Client: How does a binder grip a largely helical surface where acidic and basic side chains lie among exposed hydrophobic ones? My target is the bacterial conjugal transfer protein TraR.

Its sequence is: MTKKQVEQFQEQLEEKRSKLLEQAKQTLEQEMVLSPDDRFDEVDQASSEYMQAFSFRLRGRERFLIGKIELALRKIEAGTFGLCEECDEPISLKRLQARPETPLCIQCKEAQEKEEAVYAED

My starting nanobody is: QVQLVESGGGLVQPGGSLRLSCAASRSTIRYRIVGWYRQAPGKERESVASHIGPGYILYADSVKGRFTISRDNAKNTVYLQMNSLKPEDTAVYYCTTESELTGRISWGQGTQVTVSS

Folding the sequences together gives this model.
Amino acid sequence: MTKKQVEQFQEQLEEKRSKLLEQAKQTLEQEMVLSPDDRFDEVDQASSEYMQAFSFRLRGRERFLIGKIELALRKIEAGTFGLCEECDEPISLKRLQARPETPLCIQCKEAQEKEEAVYAED
Amino acid sequence: QVQLVESGGGLVQPGGSLRLSCAASRSTIRYRIVGWYRQAPGKERESVASHIGPGYILYADSVKGRFTISRDNAKNTVYLQMNSLKPEDTAVYYCTTESELTGRISWGQGTQVTVSS
Repeated sequence: MTKKQVEQFQEQLEEKRSKLLEQAKQTLEQEMVLSPDDRFDEVDQASSEYMQAFSFRLRGRERFLIGKIELALRKIEAGTFGLCEECDEPISLKRLQARPETPLCIQCKEAQEKEEAVYAED
Repeated sequence: QVQLVESGGGLVQPGGSLRLSCAASRSTIRYRIVGWYRQAPGKERESVASHIGPGYILYADSVKGRFTISRDNAKNTVYLQMNSLKPEDTAVYYCTTESELTGRISWGQGTQVTVSS
């Protein structure tokens, strides 16, 4: 992958993260019947500690998605983006274009689904 | 139907340390979110730590800097290192896993941690 391709993926991942957190923030504000004093301030919203506290309130699928996005962004910083977490082989460009946050190549993802399907039947 | 069994709980003096272990069987934890919850007498169960992935670990504010969650996928085991323990850490501690495909959270039987003042 070229440096430009990786930068494009980084932008997509950052956008997905922002959208996910904004949706979660709006849902939280609606559920709490918020006053101005209970809303997050913009200055505090940029801090790493604030982001972690906010992420702690995510639910179900959102927790898995945010975890995949954060891992993918860390891999971009480390220079390992695009490698499968299980087998360390390259993830196809087509798969990354569809789901840049995916941690697994298609083969390892299929192995995961087979393994979990067996236990779900039990 | 992952089975979780906690161990390592016990009685400890304030300022002491304990390491909890959670052995998983019947399924791998490799692809799962793993975590620790605790429940003190008369209180609601609360999340203590969540290991969402290698780059994303969350802690409750009350335990940050003192507790460390880790996982060993090869041993199918989750750990909670608890340092600088306080009386308010007294609770039953539960290991958990969460499946992405089903959304199910599996719970262990719990292990008692008592920090005597």

Consultant: It has to cover the greasy patches while giving nearby charges suitable partners. Every structure and outcome here is computed rather than measured. Numbering runs sequentially along each chain, not by an antibody scheme. Each step is compared with the template, the best design so far.

Client: Do Y to S at position 31 and I to L at 33 in CDR1, with I to F at 52 in CDR2, improve binding?

Consultant: No, the prediction is a regression. Y31 rests on target L104 and Q112, whereas serine hydrogen-bonds to target K68 and E85. L33 keeps target R63 but loses F64. F52 sits more fully against target R63 and G67, apparently too little compensation, and binder E100 loses its salt bridge to target K68.

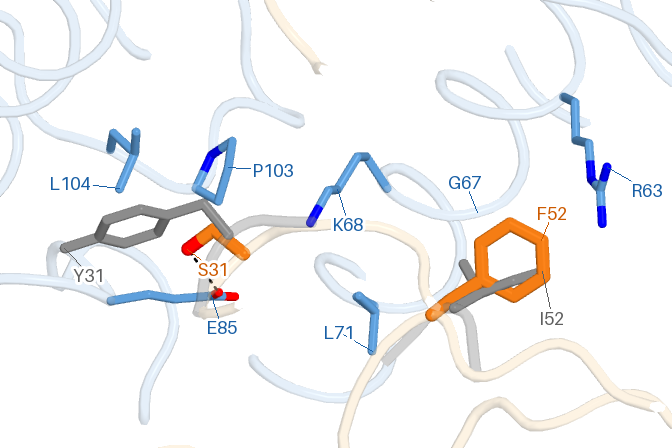
Y to S at 31 and I to F at 52, old binder overlaid on the new pose, with old side chains gray, new ones orange and target residues, including R63, K68 and L104, blue. Here and below, any dashes link polar atoms that lie close in one sampled model; a bond that most other predictions lack is treated as absent in the text.

Client: Would you keep R to H at position 30 in CDR1 with E to D at 100 in CDR3?

Consultant: Drop them; predicted binding suffers badly. In the template, R30 pairs with target E86, and E100 with target K68 and K109. The variant has no reliable placement. Histidine is mostly neutral and aspartate is shorter than glutamate, so either could break those pairings.

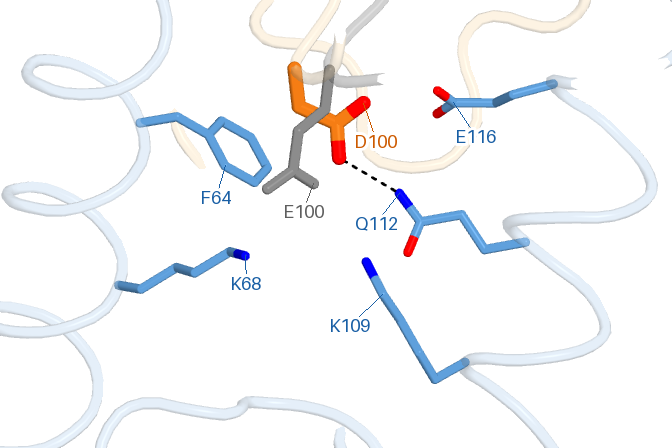
E to D at 100, with target F64, K68 and K109.

Client: Do Y to S at position 56 and L to I at 58, both in CDR2, impair binding?

Consultant: Yes, modelled binding is impaired. Y56 hydrogen-bonds to target S55 and covers I66, G67 and E70; serine only grazes the last two. I58 keeps target F56 and trades Q52 for S55. Losing the ring's coverage seems the likelier cost.

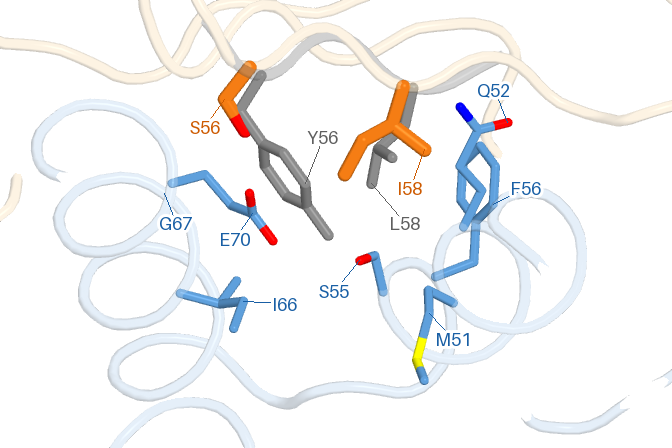
Y to S at 56 and L to I at 58, with target S55, F56, I66 and E70.

Client: Is I to G at position 52 with Y to K at 59, also in CDR2, an improvement?

Consultant: No, a large predicted regression, with no dependable pose. I52 only brushes target R63 and G67, and Y59 target F56, so contacts hardly explain it. Perhaps these side chains support the loop's shape.

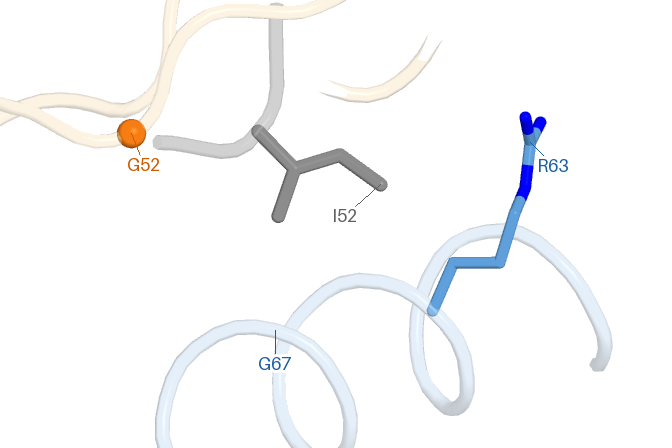
I to G at 52, with target R63 and G67.

Client: Keep or drop T to Y at position 28 in CDR1 with L to V at 58?

Consultant: Either way; computed binding hardly shifts, so the template stays. Y28 meets target E115 as threonine does, and V58 holds target F56 while exchanging Q52 for S55. New links from binder R32 and E100 to target E116 and Q112, respectively, bring no clear gain.

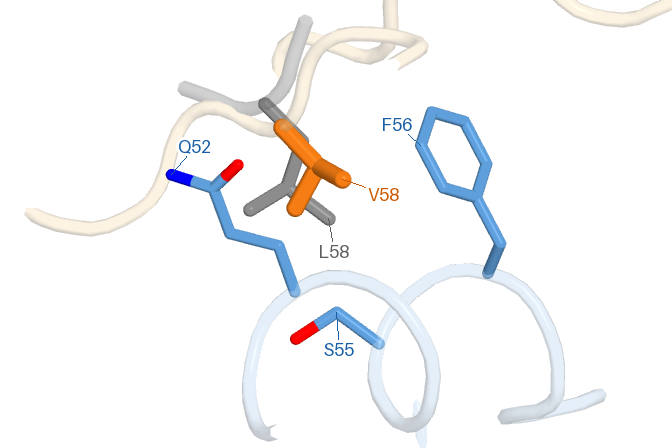
L to V at 58, with target Q52, S55 and F56.

Client: Do Y to D at position 31, S to E at 50 in CDR2 and L to W at 58 impair binding?

Consultant: Yes, severely in the prediction, which settles on no pose. Aspartate replaces the ring lying on target L104 with a charge near target E86. Glutamate alters a hydrogen-bond partner of target R63, and tryptophan may crowd target F56, where leucine fits. Any could contribute.

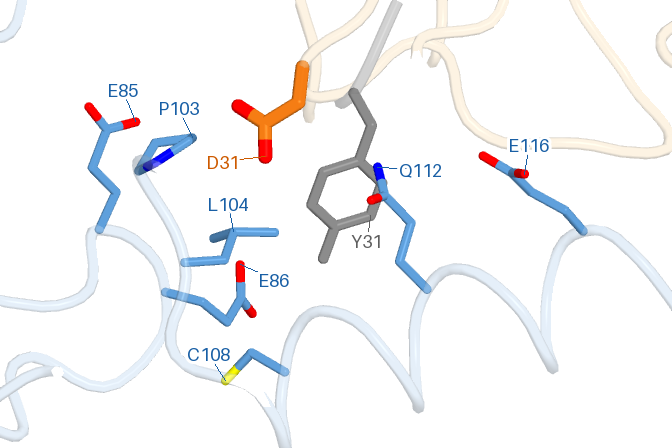
Y to D at 31, with target E86, L104 and Q112.

Client: Does S to Q at position 50 with S to A at 99 in CDR3 represent an improvement?

Consultant: Yes, a predicted improvement, and both enter the template. Q50 keeps the hydrogen bond to target R63 and also reaches F56, plausibly through its extra length. A99 gives up a hydrogen bond to target E116. Meanwhile binder S27 and R32 engage target E115, and binder E100 bonds to target Q112. Neither substitution can be credited alone.

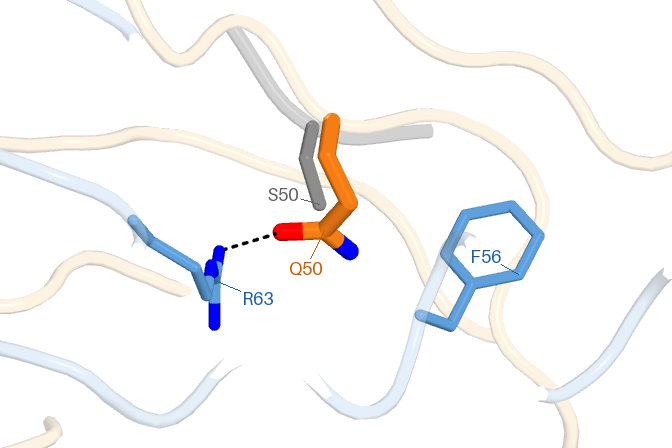
S to Q at 50, with target F56 and R63.

Client: Would you keep S to M at position 27 in CDR1, Q to Y at 50 and L to R at 101 in CDR3?

Consultant: Drop them; binding is expected to suffer. M27 and Y50 still touch target Y119 and F56 but lose hydrogen bonds to target E115 and R63. L101 lies along target Q112, E113 and E116, while arginine scarcely reaches E116. Opposite charge apparently does not guarantee a fit on this acidic helix.

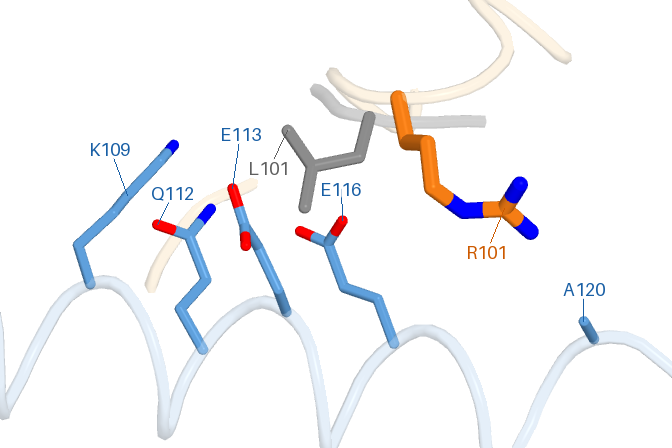
L to R at 101, with target Q112, E113 and E116.

Client: Is binding impaired by L to N at position 58, with T to P at 102 and S to G at 106 in CDR3?

Consultant: Yes, the modelled loss is large, and the placement is uncertain. Asparagine puts a polar group where leucine covers target S55 and F56. T102's backbone hydrogen-bonds to target E116, which proline, rigid and lacking an amide hydrogen, could disrupt. S106 has no lasting contact to lose.

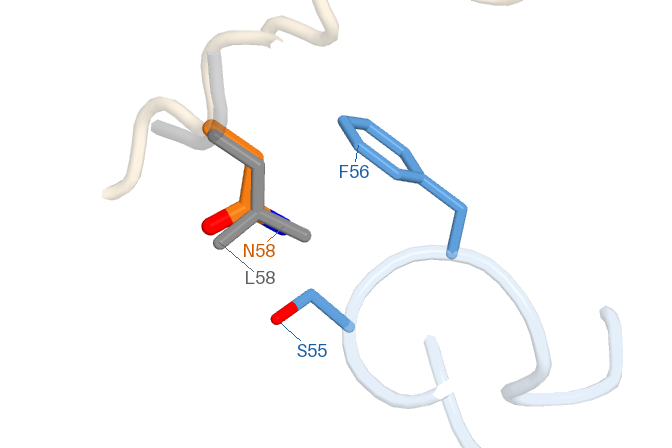
L to N at 58, overlaid on the earlier pose, with target S55 and F56.

Client: Do I to F at position 52, P to S at 54 in CDR2 and L to W at 101 improve matters?

Consultant: No, they bring a large computed regression. F52 gains contact with target R63 and G67, and S54 keeps proline's contact with target L71. But W101 retains only target E116, without the backbone bond, and CDR1 loses contacts with target E115 and E86. The added bulk may unseat neighbouring loops.

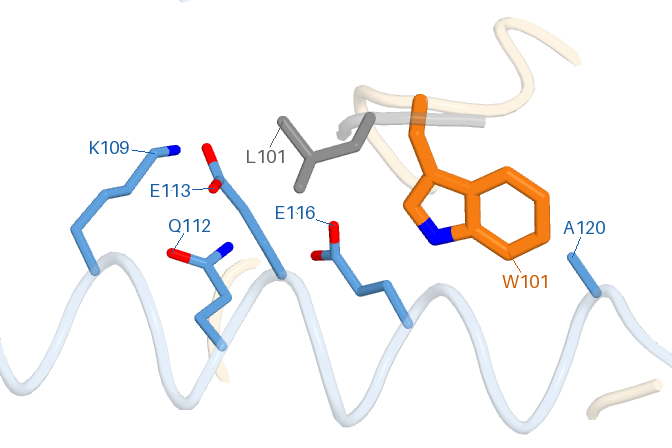
L to W at 101, with target Q112, E113 and E116.

Client: Keep or drop R to F at position 32 in CDR1, E to T at 100 and T to K at 102?

Consultant: Drop them; predicted binding falls sharply, leaving no credible pose. Phenylalanine cannot replace R32's salt bridge to target E115, nor threonine E100's bridges to target K68 and K109. Lost charge pairing is a plausible cause, though lysine might also disturb T102's backbone bond to target E116.

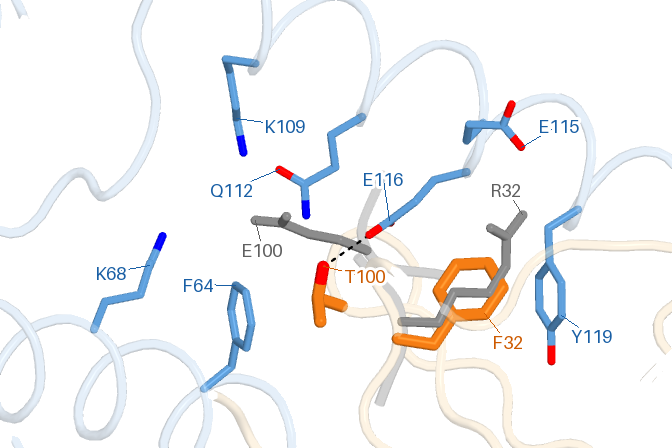
E to T at 100 and R to F at 32, with target K68, K109 and E115.

Client: Do I to E at position 52, L to Y at 101 and T to R at 102 impair binding?

Consultant: Yes, heavily, according to the prediction. Without a trustworthy pose, the cause is unclear. Larger residues at 101 and 102 may disturb both backbone bonds to target E116, while glutamate puts a charge where isoleucine skims target R63 and G67.

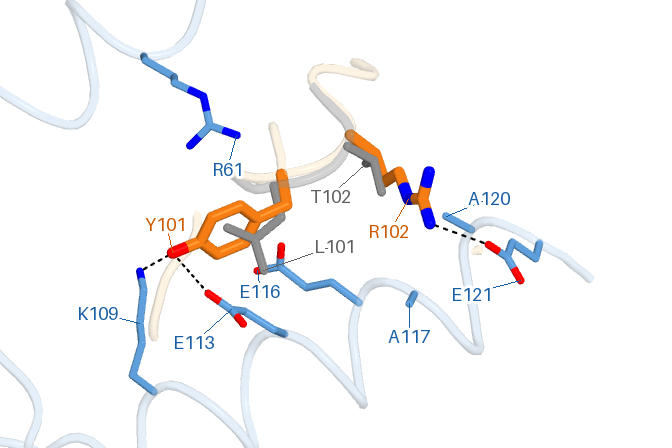
L to Y at 101 and T to R at 102, with target E113, E116 and A120.

Client: Are T to S at position 28, R to M at 32 and I to L at 52 an improvement?

Consultant: No; modelled binding is neither better nor worse, and the template stands. S28 loosens from target E115, M32 gives up the salt bridge there and grazes target F64, and L52 remains peripheral. Binder K64 gains a hydrogen bond to target Q52. The E115 bridge looks dispensable here.

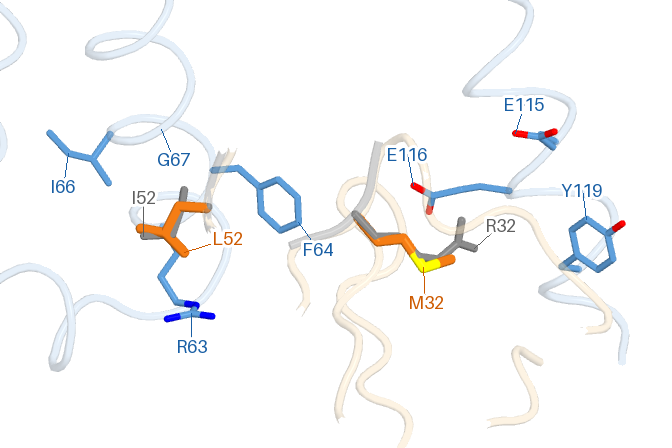
R to M at 32 and I to L at 52, with target R63, F64 and E115.

Client: Would you keep Y to L at position 31 with T to Y at 102?

Consultant: Drop them; computed binding suffers greatly. Neither new residue holds a stable contact, so Y31's packing against target L104 and Q112 and T102's bond to target E116 disappear. The binder shifts, and its R26 pairs with target D122. Hydrophobicity alone may not suffice at 31.

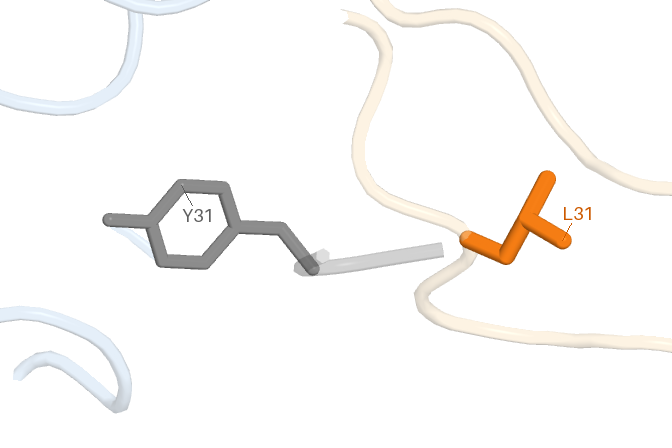
Y to L at 31, with the old binder overlaid on the new pose.

Client: Does R to H at position 32, with E to D at 98 and R to E at 104 in CDR3, impair binding?

Consultant: Yes, predicted binding is impaired. H32 loses the bridge to target E115, but D98 keeps target R63 and F64, and position 104 still only skims target A120. Binder residues 100 and 102 lose backbone bonds to target E116, suggesting that CDR3 sits less well.

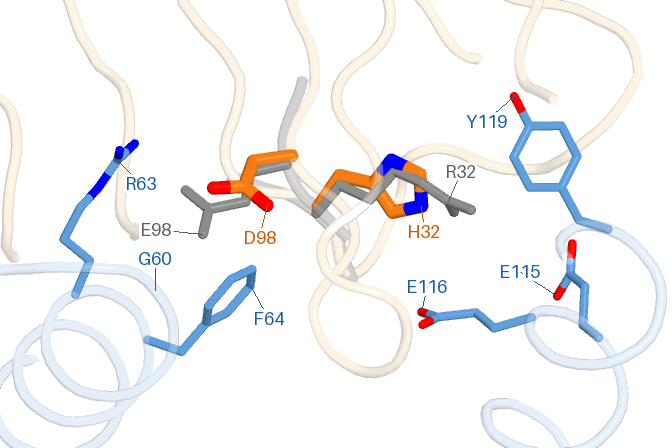
E to D at 98 and R to H at 32, with target R63, F64 and E115.

Client: Do R to M at position 32, Y to L at 56 and G to L at 103 in CDR3 improve binding?

Consultant: Yes, a modelled improvement, and all three join the template. Where glycine has no lasting contact, L103 covers target G60, R61 and F64. L56 keeps target I66, leaves E70 and gains M51 and G67. M32 again forfeits the bridge to target E115. Added nonpolar packing probably explains the gain, although no substitution is isolated.

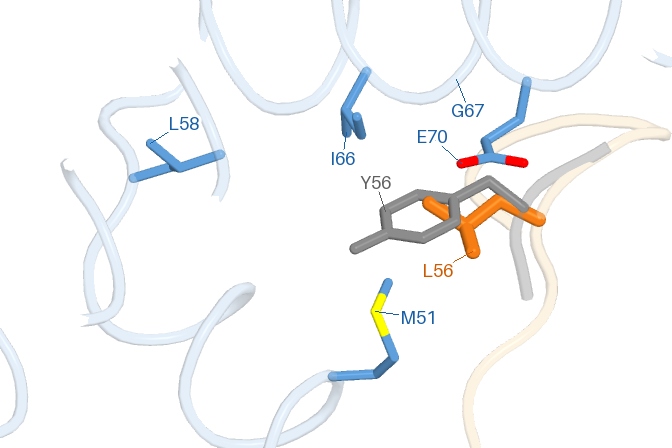
Y to L at 56, with target M51, I66 and G67.

Client: Keep or drop Y to D at position 31 with A to L at 99?

Consultant: Drop them; binding is expected to suffer badly, and no convincing pose emerges. Y31 rests against target E86, L104 and Q112, where aspartate would offer less surface and could repel E86. Leucine might overfill the space where A99 brushes target F64 and E116.

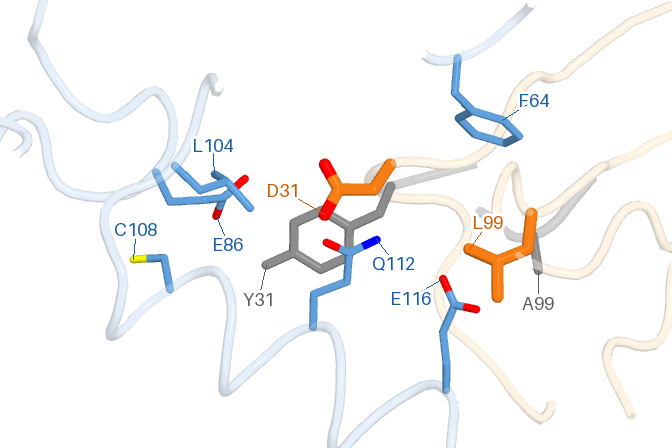
Y to D at 31 and A to L at 99, overlaid on the earlier pose, with target F64, E86 and L104.

Client: Which design comes out best?

Consultant: The one carrying R to M at position 32, S to Q at 50, Y to L at 56, S to A at 99 and G to L at 103. Its predicted binding is far better than the starting design's, with moderate confidence in the interface.

Its sequence is: QVQLVESGGGLVQPGGSLRLSCAASRSTIRYMIVGWYRQAPGKERESVAQHIGPGLILYADSVKGRFTISRDNAKNTVYLQMNSLKPEDTAVYYCTTEAELTLRISWGQGTQVTVSS

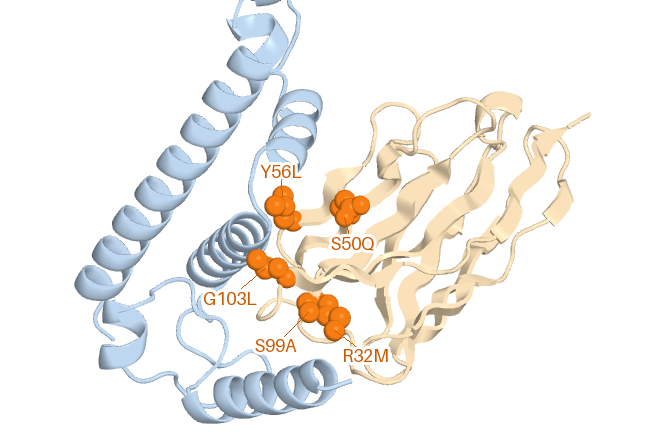
The whole final complex, target pale blue and binder pale orange, with side chains that differ from the start as orange spheres.

Client: So what does this target want from a binder?

Consultant: The predictions favor matched charges: binder R30 against target E86, an acid at 98 against target R63, and glutamate at 100 between target K68 and K109. Glutamine at 50 also hydrogen-bonds to target R63. Around these, they favor tyrosine at 31 on target L104, an aliphatic residue at 58, and leucines at 56, 101 and 103, facing target I66, E113 and F64 respectively. The CDR3 backbone should stay within bonding reach of target E116.

They disfavor variants that remove the ring at 31, shorten 100, put small polar residues at 56 or 58, enlarge 101 or replace T102. Because these substitutions all come in combinations, each preference remains an inference.